# Nanobody Mutations Against a YbaB/EbfC Family Protein

The target was a nucleoid-associated protein of the YbaB/EbfC family from Candidatus Firestonebacteria, possibly a single domain of it.

Target sequence: MFDKMKQMYDLQKKAREIKKELEATIVNVEEAGGKIKIAMNGEFKLVSISIDPYFLAPERKIDLENAIKRVISNGVGQSQAASAGKMKELTKGMGLPNF

Starting nanobody, numbered sequentially: QVQLVESGGGLVQAGGSLRLSCAASGNLFAVIAMGWYRQTPGSQRELVATITSKILGTAGNTNYVDSVKGRFTISGDNAKNTVYLQMSSLKPEDTAVYYCNLEQFNLLTGRTYDYWGQGTQVTVSS

Folding the sequences together gives this model.
């Protein structure tokens, strides 16, 4: 009864901690020789994006679209790896019941 | 998904003993508790015993409804992901369908989810 409520409180606290840690986990990824840069967090949200003015000409539209696709793909991949490592650390001892 | 399989029920004379087993399988991440509930026809399921998982540094604890204290013992076998209910000094009032329950916390939704077995009949004769 009381122990179950405490356990739930601790689990909710842990879930909030995990969210904060993933939000604070940042991967930085570049493409096109640094002309496209992103920062993505461990929850796969873009924190920042930088596009060099080189890509702001209409004739570079396709190249820009392709570079953005690559940088987001790489960002997701790196964010997945960072998030998996962080999650493994933060959830030690939760994989199987221990009575 | 989680599956629970109960066993060990049956017919026993008053004063006798039975041991119920509940084997859990499937995705057992962040299981916070397992327990036994019982139900008679026309009534709601009532708690009999619970055992909490030692998760996030919490000490494992057991809890019992007053009517079974000193007679029933809940325990776990971590190697088998199984909990037991050892029932002793059985009374006709203990006659019921006994259900295994498992509570699992989902870190992504922040919610607890309950899983139930199909139940095992315990009948205690006078």
């Amino acid at each position: 009864m009381f122990d179950k409520m405490k356990q739930m409180y601790d689990l909710q606290k842990k879930a909030r901690e995990i969210k904060k840690e993933l939000e604070a986990t940042i991967v930085n990824v570049e493409e096109a020789g640094g002309k496209i840069k992103i920062a993505m967090n461990g929850e796969f949200k873009l924190v920042s994006i930088s596009i060099d003015p080189y890509f702001l000409a209409p004739e570079r539209k396709i190249d820009l679209e392709n570079a953005i696709k690559r940088v987001i793909s790489n960002g997701v991949g790196q964010s997945q790896a960072a998030s998996a490592g962080k999650m493994k650390e933060l959830t030690k001892g939760m994989g199987l019941p221990n009575f | 998904q989680v599956q629970l399989v109960e066993s060990g029920g049956g017919l026993v004379q008053a004063g006798g003993s039975l041991r119920l087993s509940c084997a859990a399988s499937g995705n057992l991440f962040a299981v916070i508790a397992m327990g036994w509930y019982r139900q008679t026809p026309g009534s709601q399921r009532e708690l009999v015993a619970t055992i909490t998982s030692k998760i996030l540094g919490t000490a494992g604890n057991t809890n019992y409804v007053d009517s079974v204290k000193g007679r029933f013992t809940i325990s776990g076998d971590n190697a088998k992901n199984t909990v037991y209910l050892q029932m002793s000094s059985l009374k006709p009032e203990d006659t019921a369908v006994y259900y295994c329950n498992l509570e699992q916390f989902n870190l992504l939704t922040g919610r607890t989810y309950d899983y139930w077995g199909q139940g095992t009949q315990v009948t205690v004769s006078s």

All structures and binding outcomes described here were computed rather than measured.

## CDR2 and CDR3 along the target's helix and tail

The first mutant changed binder Leu56 to Glu, and its evaluation suggested poorer binding. In CDR2, the leucine had rested against Asp10, Leu11 and Lys14 of the target's helix. The mutant could not be placed reliably, but a carboxylate would plausibly be unwelcome beside that aspartate and leucine. The starting sequence remained the working design.

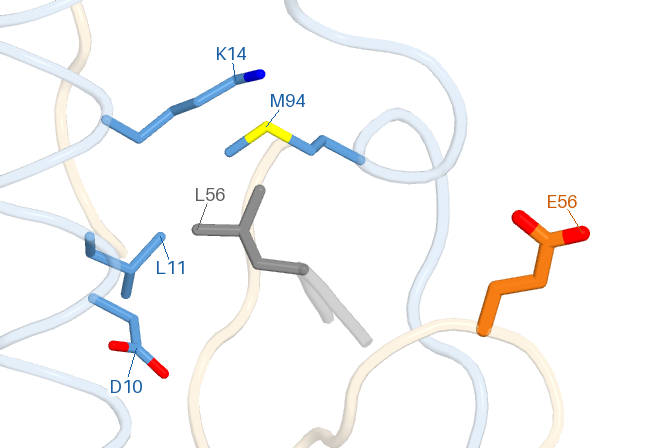
Leu56 to Glu, laid onto the earlier pose near target Asp10, Leu11 and Lys14, with the old side chain gray, the new one orange and target residues blue. These views use one predicted model apiece and draw its polar contacts as dashes; some don't hold up in repeat predictions, and the text doesn't count them.

Against the working design, Phe105 to Leu with Gly110 to Phe likely lost on binding. In CDR3, Phe105 had covered target Met8, Leu11 and Gln12, while the Gly110 backbone hydrogen-bonded to that glutamine. No dependable model of the complex emerged, and neither mutation could be singled out.

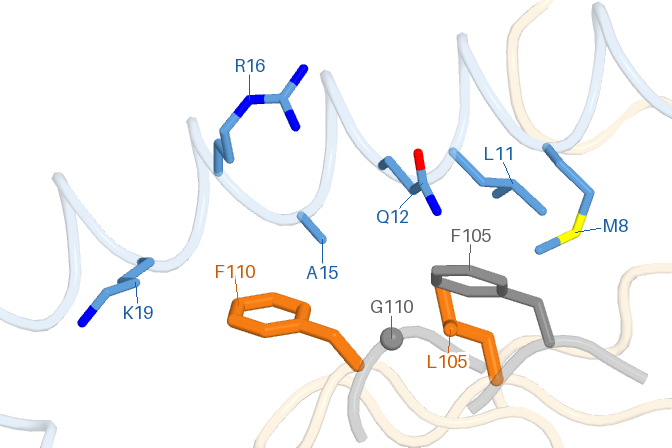
Phe105 to Leu and Gly110 to Phe, with target Met8, Leu11, Gln12, Ala15 and Arg16.

The mutant combining Lys54 to Pro and Phe105 to Trp was thought to be less able to bind. Binder Lys54 had shared a backbone hydrogen bond with Asn98 in the target's tail. Proline restricts the backbone and lacks an amide hydrogen, while tryptophan needs more room than phenylalanine. Either might have mattered, but the binding mode was uncertain.

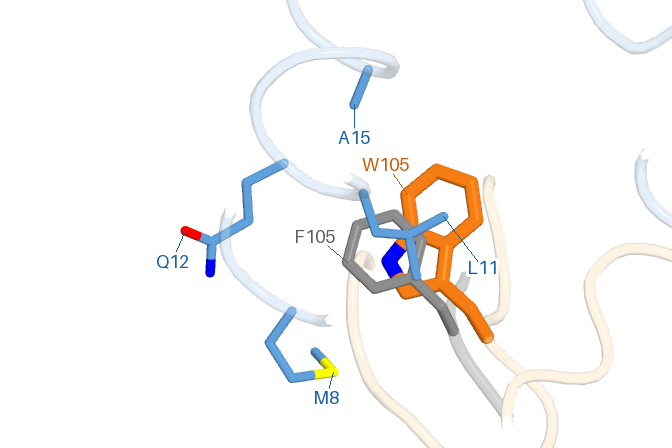
Phe105 to Trp, with target Met8, Leu11, Gln12 and Ala15.

With Ser53 changed to Asp, the binder was expected to bind worse. This CDR2 serine had hydrogen-bonded to target Gln7 and the Asn98 backbone while touching Phe99. The mutant's position was again unresolved, though a larger, charged group may have suited this spot poorly. None of these mutations was kept.

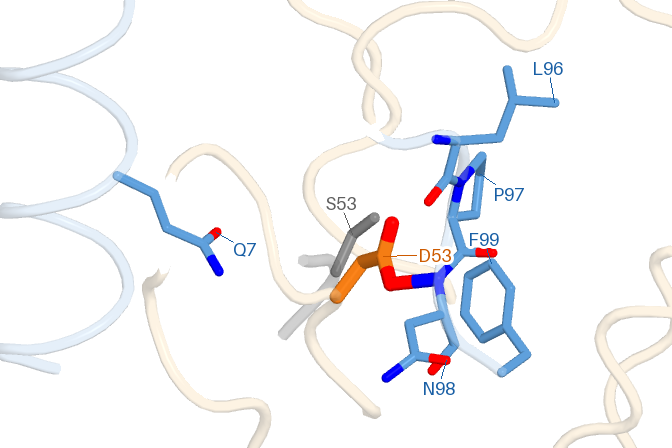
Ser53 to Asp, with target Gln7, Pro97, Asn98 and Phe99.

## The surface around target Leu11 and Met94

Next came Ile55 to Leu, which tended to improve predicted binding. The CDR2 isoleucine had touched target Gln7 and Met94, whereas leucine touched Leu11 and Met94. Moving the branch point outward apparently traded a polar neighbor for a better hydrophobic match. Binder Leu107 also reached target Lys14. This mutant became the working design.

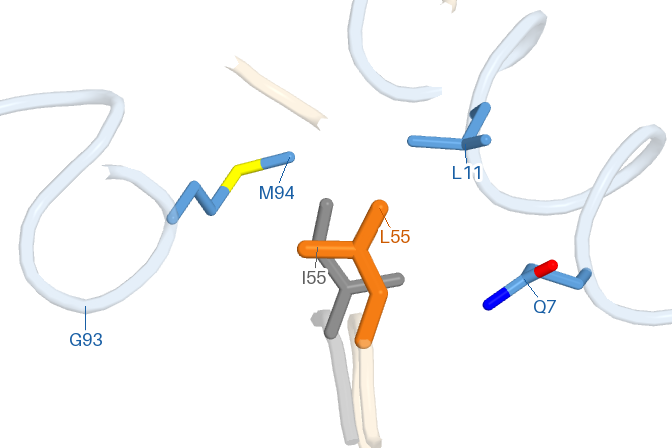
Ile55 to Leu, with target Gln7, Leu11 and Met94.

Modelling Leu107 to Phe together with Gly110 to Arg suggested better binding. The new CDR3 ring retained leucine's contacts with target Lys14, Ala15, Ile18 and Met94, and extended to Leu11 and Thr91. Arg110 kept the backbone bond to target Gln12 and lay along Ala15 and Arg16. Wider coverage could explain the gain, although the credit could not be divided. Meanwhile, binder Phe29 left target Thr91 and Met94 for a backbone bond with Gly95. Both mutations were carried forward.

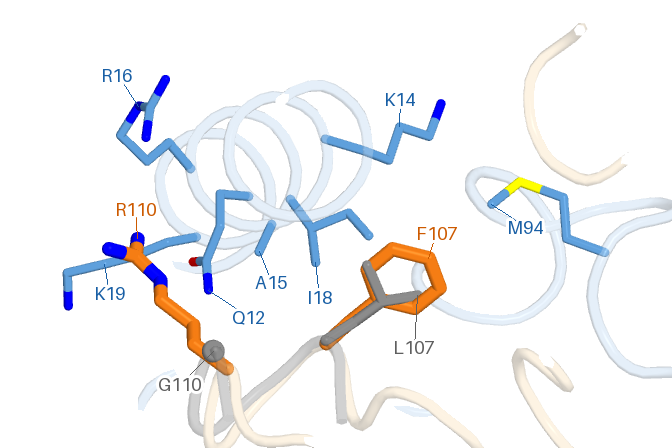
Leu107 to Phe and Gly110 to Arg, with target Gln12, Lys14, Ala15, Arg16, Ile18 and Met94.

Compared with that design, Phe29 to Leu likely won on binding. This CDR1 position gave up the bond to target Gly95 and returned to Thr91 and Met94. Binder Leu28 regained target Pro97, and binder Ala30 formed a backbone bond with target Met94. The smaller hydrophobic side chain seemed to let the loop settle, and it joined the working design.

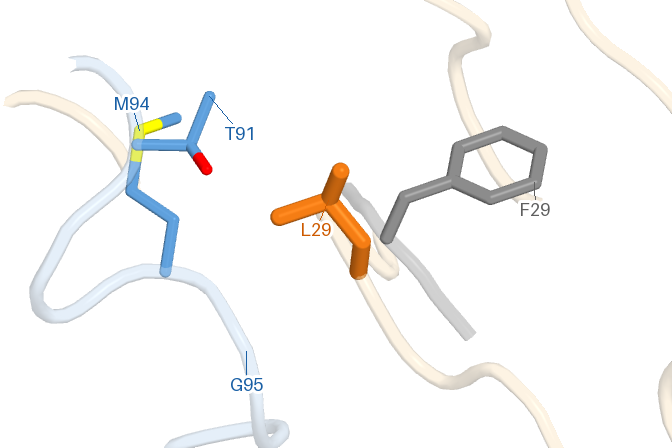
Phe29 to Leu, with target Thr91, Met94 and Gly95.

The mutant carrying Leu29 to Lys and Leu55 to Tyr was thought to be much less able to bind. Lys29 exchanged target Thr91 and Met94 for a backbone bond with Gly95. Tyr55 stayed on target Met94 and hydrogen-bonded to its backbone, but lost Leu11. The new polar bonds apparently did not repay the lost hydrophobic contact, and the pair was dropped.

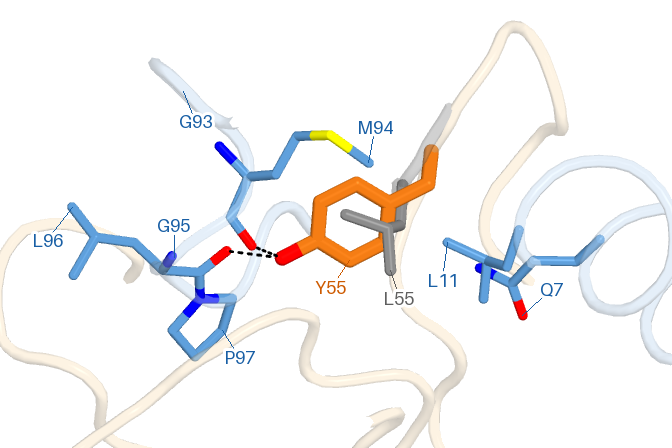
Leu55 to Tyr, with target Gln7, Leu11, Met94 and Gly95.

When Leu56 became Ile and Phe107 became Val, the binder was expected to bind far worse. Leu56 had been touching target Asp10, Leu11 and Met94, and Phe107 had bridged the target's Leu11–Ile18 stretch to Thr91 and Met94. Valine could hardly span that surface, but the mutant gave no trustworthy structure and isoleucine may also have contributed. Neither was kept.

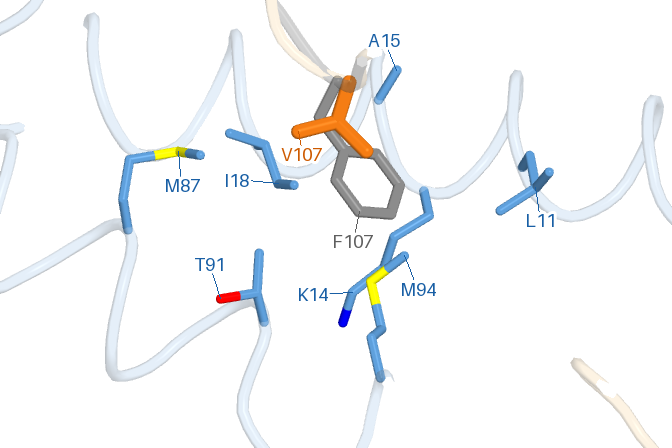
Phe107 to Val, with target Leu11, Lys14, Ala15, Ile18, Thr91 and Met94.

Another mutant changed Leu56 to Met, which tended to leave predicted binding about where it was. Methionine preserved the contacts with target Asp10, Leu11 and Met94 and added Gln7, while binder Ser53 lost its bond to the target's Asn98 backbone. A flexible, nonpolar substitute thus seemed acceptable where glutamate had not been. The working design retained leucine.

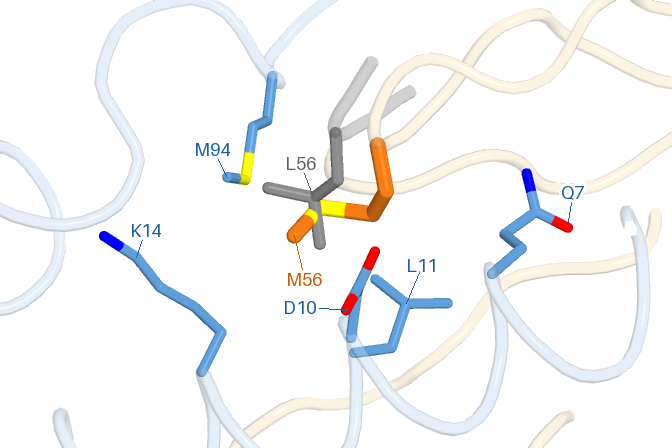
Leu56 to Met, with target Gln7, Asp10, Leu11 and Met94.

## CDR1 and CDR2 around target Gln7 and the tail

Evaluating Ser53 to Lys suggested much poorer binding. Lysine touched target Pro97 and Phe99 and made a backbone bond to Gln7, but serine's bond to the Asn98 backbone was gone. Binder Leu28 and Val31 both lost target Pro97, so the long side chain may have displaced the tail from CDR1. Serine stayed.

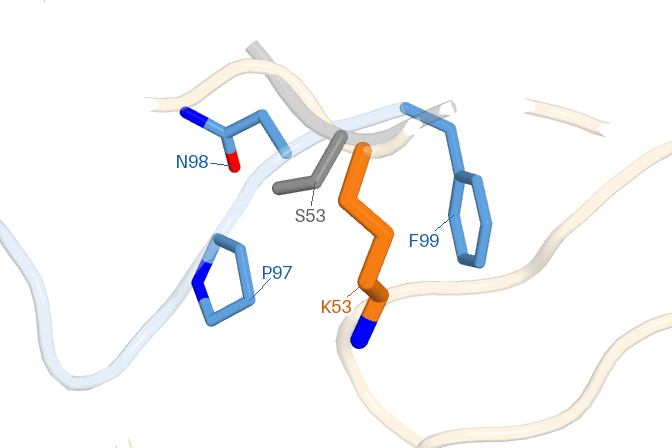
Ser53 to Lys, with target Pro97, Asn98 and Phe99.

Against the working design, Ile51 to Phe likely lost on binding. The CDR2 isoleucine had touched only target Phe99, and the ring added Pro97 and Asn98. However, binder Met34 lost target Phe99, binder Leu28 lost target Pro97, and binder Ser53 lost its bond to the tail. The extra bulk seemed to rearrange an existing fit, and it was not adopted.

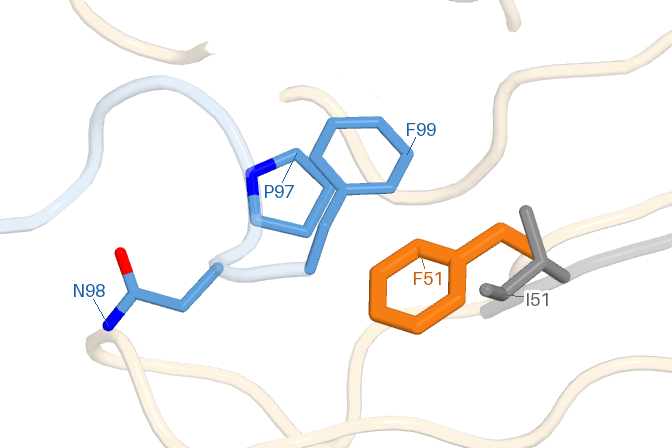
Ile51 to Phe, with target Pro97, Asn98 and Phe99.

The Thr58 to Trp mutant was thought to be less able to bind. In CDR2, threonine had hydrogen-bonded to target Gln7. Tryptophan touched Gln7, Asp10 and Leu11 and bonded to Asp10 instead. Elsewhere, binder Leu29 slipped off target Thr91 and Met94, which may have outweighed the local gains. Threonine was retained.

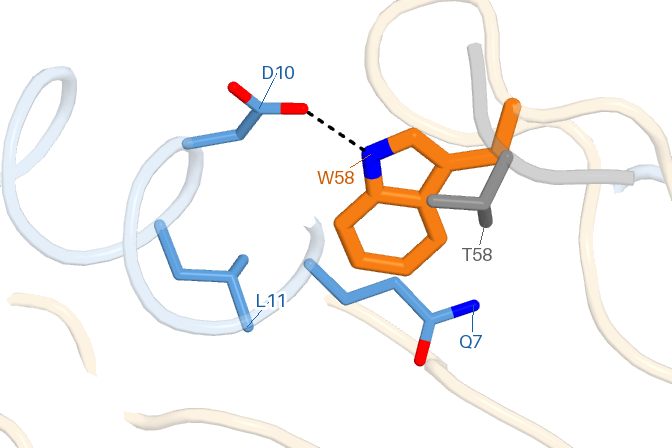
Thr58 to Trp, with target Gln7, Asp10 and Leu11.

With Ala30 changed to Val, the binder was expected to bind far worse. Valine touched target Met94 but lacked alanine's backbone bond to it. Neighboring binder residues Leu28 and Leu29 also lost target Pro97, Thr91 and Met94. A branched side chain probably crowded this close approach of the two backbones, and alanine stayed.

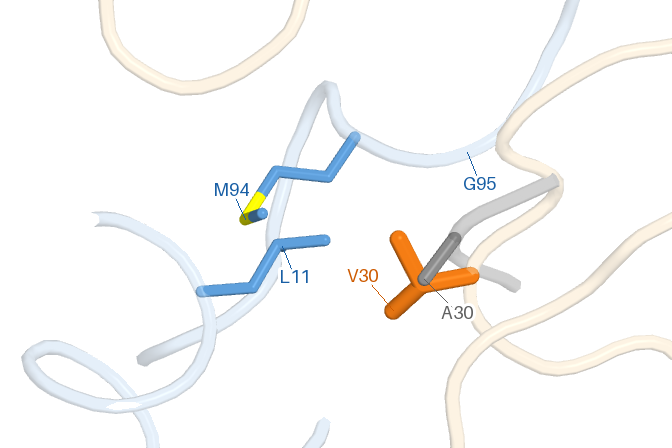
Ala30 to Val, with target Leu11, Met94 and Gly95.

Then came Ser53 to Arg, which tended to worsen predicted binding greatly. Arginine touched target Pro97 and hydrogen-bonded to Gln7 and the Gly95 and Leu96 backbone, but gave up serine's hold on Asn98 and Phe99. Binder Met34 also lost target Phe99, and the mutation was dropped. Together with aspartate and lysine, this suggested that the site preferred a small, neutral residue.

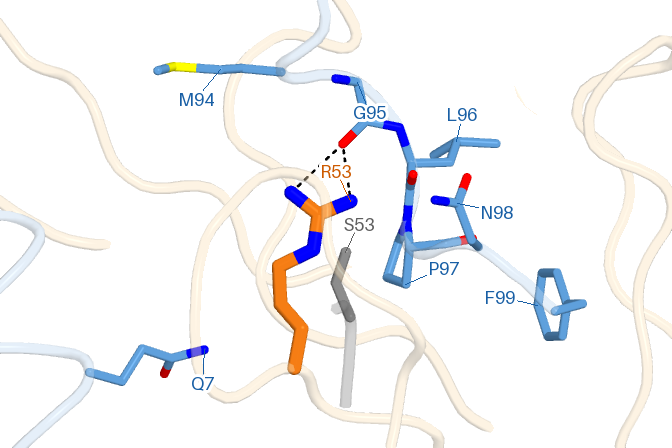
Ser53 to Arg, with target Gln7 and Gly95 through Phe99.

Modelling Ile51 to Tyr suggested much poorer binding. Like phenylalanine, tyrosine spread from target Phe99 to Pro97 and Asn98, and it added a bond to the Asn98 backbone. Again binder Met34 and Leu28 lost target Phe99 and Pro97, respectively. Both rings seemed too large, although the contacts did not clearly explain tyrosine's steeper cost. Isoleucine remained.

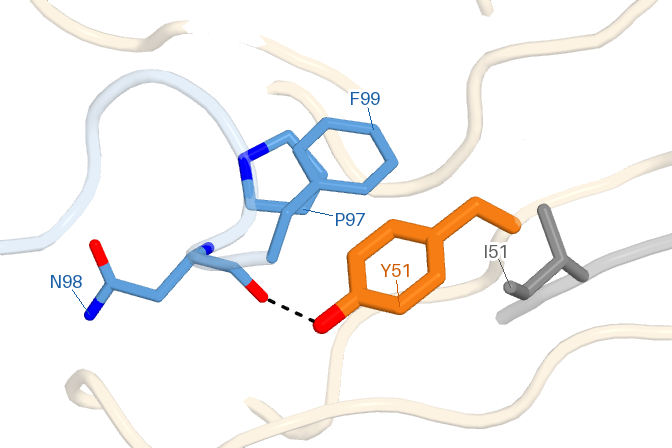
Ile51 to Tyr, with target Pro97, Asn98 and Phe99.

## Target Gln12 and Arg16, and the loops across the interface

Compared with the working design, Arg110 to Leu likely lost on binding by a wide margin. Arginine had made a backbone bond to target Gln12 and lain along Ala15 and Arg16, despite the like charge. Leucine only grazed Gln12 and Ala15. Arginine's reach therefore seemed worth more than any repulsion cost, and it stayed.

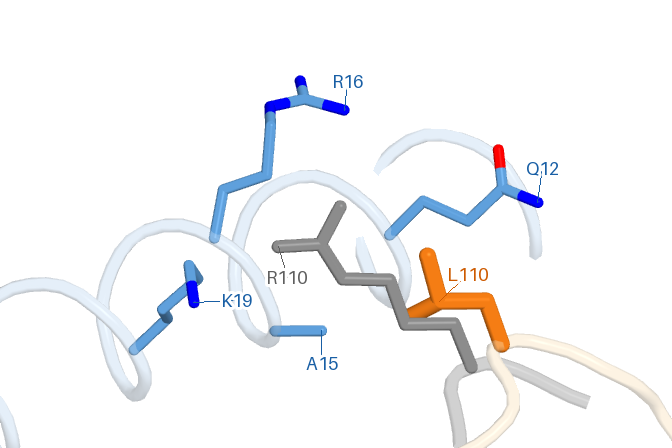
Arg110 to Leu, with target Gln12, Ala15 and Arg16.

The mutant pairing Ile51 to Thr with Lys54 to Tyr was thought to be much less able to bind. Thr51 kept target Phe99 and added Pro97, but Tyr54 lost lysine's backbone bond with Asn98 and found no consistent partner. Binder Leu29 also left target Thr91 and Met94. The tail had probably shifted, though neither mutation was tested alone. Both were dropped.

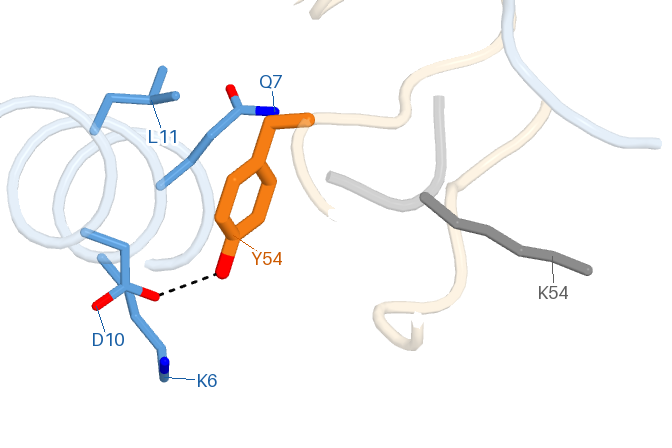
Lys54 to Tyr, with the old binder laid onto the new pose near target Lys6, Gln7, Asp10 and Leu11.

When Leu29 became Ile and Arg110 became Ser, the binder was expected to bind far worse. Ile29 traded target Thr91 and Met94 for a backbone bond with Gly95. Ser110 preserved the backbone bond to target Gln12 but no longer reached Ala15 or Arg16. Either loss of side-chain contact could have been responsible, and the working design was unchanged.

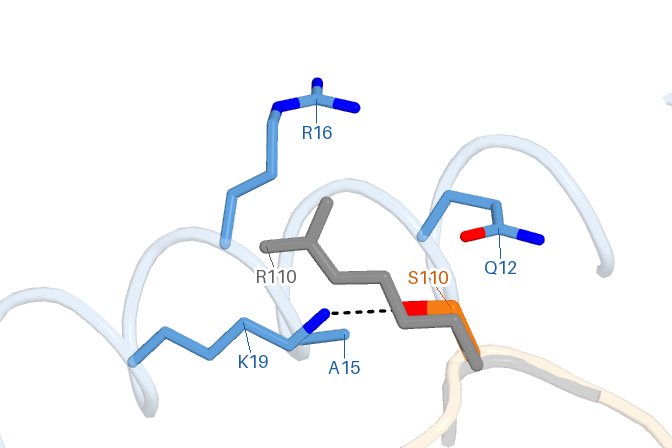
Arg110 to Ser, with target Gln12, Ala15 and Arg16.

## The whole interface

The best design carried Phe29 to Leu, Ile55 to Leu, Leu107 to Phe and Gly110 to Arg. It was predicted to bind far better than the starting nanobody, and its interface was modelled with confidence.

Final sequence: QVQLVESGGGLVQAGGSLRLSCAASGNLLAVIAMGWYRQTPGSQRELVATITSKLLGTAGNTNYVDSVKGRFTISGDNAKNTVYLQMSSLKPEDTAVYYCNLEQFNFLTRRTYDYWGQGTQVTVSS

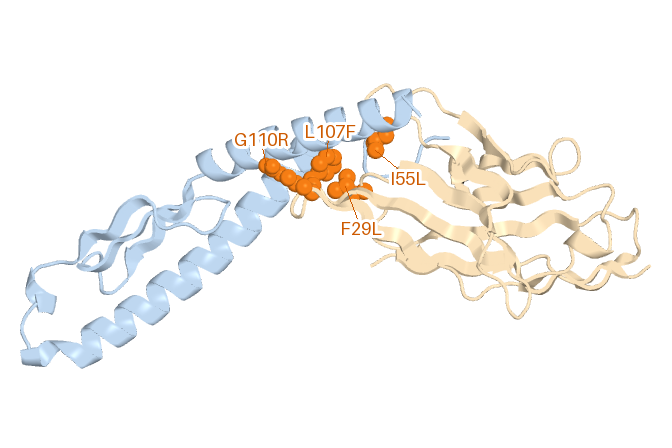
The final complex, with the target pale blue, the binder pale orange and the side chains that differ from the start as orange spheres.

The predictions favored hydrophobic coverage of the target surface around Leu11 and Met94. On the binder, this meant leucine at 29 and 55, leucine or methionine at 56, and phenylalanine at 105 and 107, although those two rings were only varied alongside other mutations. At binder position 110, they favored the long side chain of arginine, lying along target Ala15 and Arg16.

Near the target's tail, the predictions favored modest side chains and intact backbone bonds. Binder Ala30 bonded to target Met94, binder Ser53 and Lys54 to target Asn98, and framework Asn78 to target Asn98 and Phe99. Binder Met34, Ile51 and Val83 surrounded target Phe99, while binder Thr58 held target Gln7.

The changes to avoid were glutamate at 56, charge or bulk at 53, aromatic rings at 51, valine at 30, tryptophan at 58 and leucine at 110. Extra contacts at a mutated residue generally did not improve predicted binding when they came at the expense of the surrounding fit.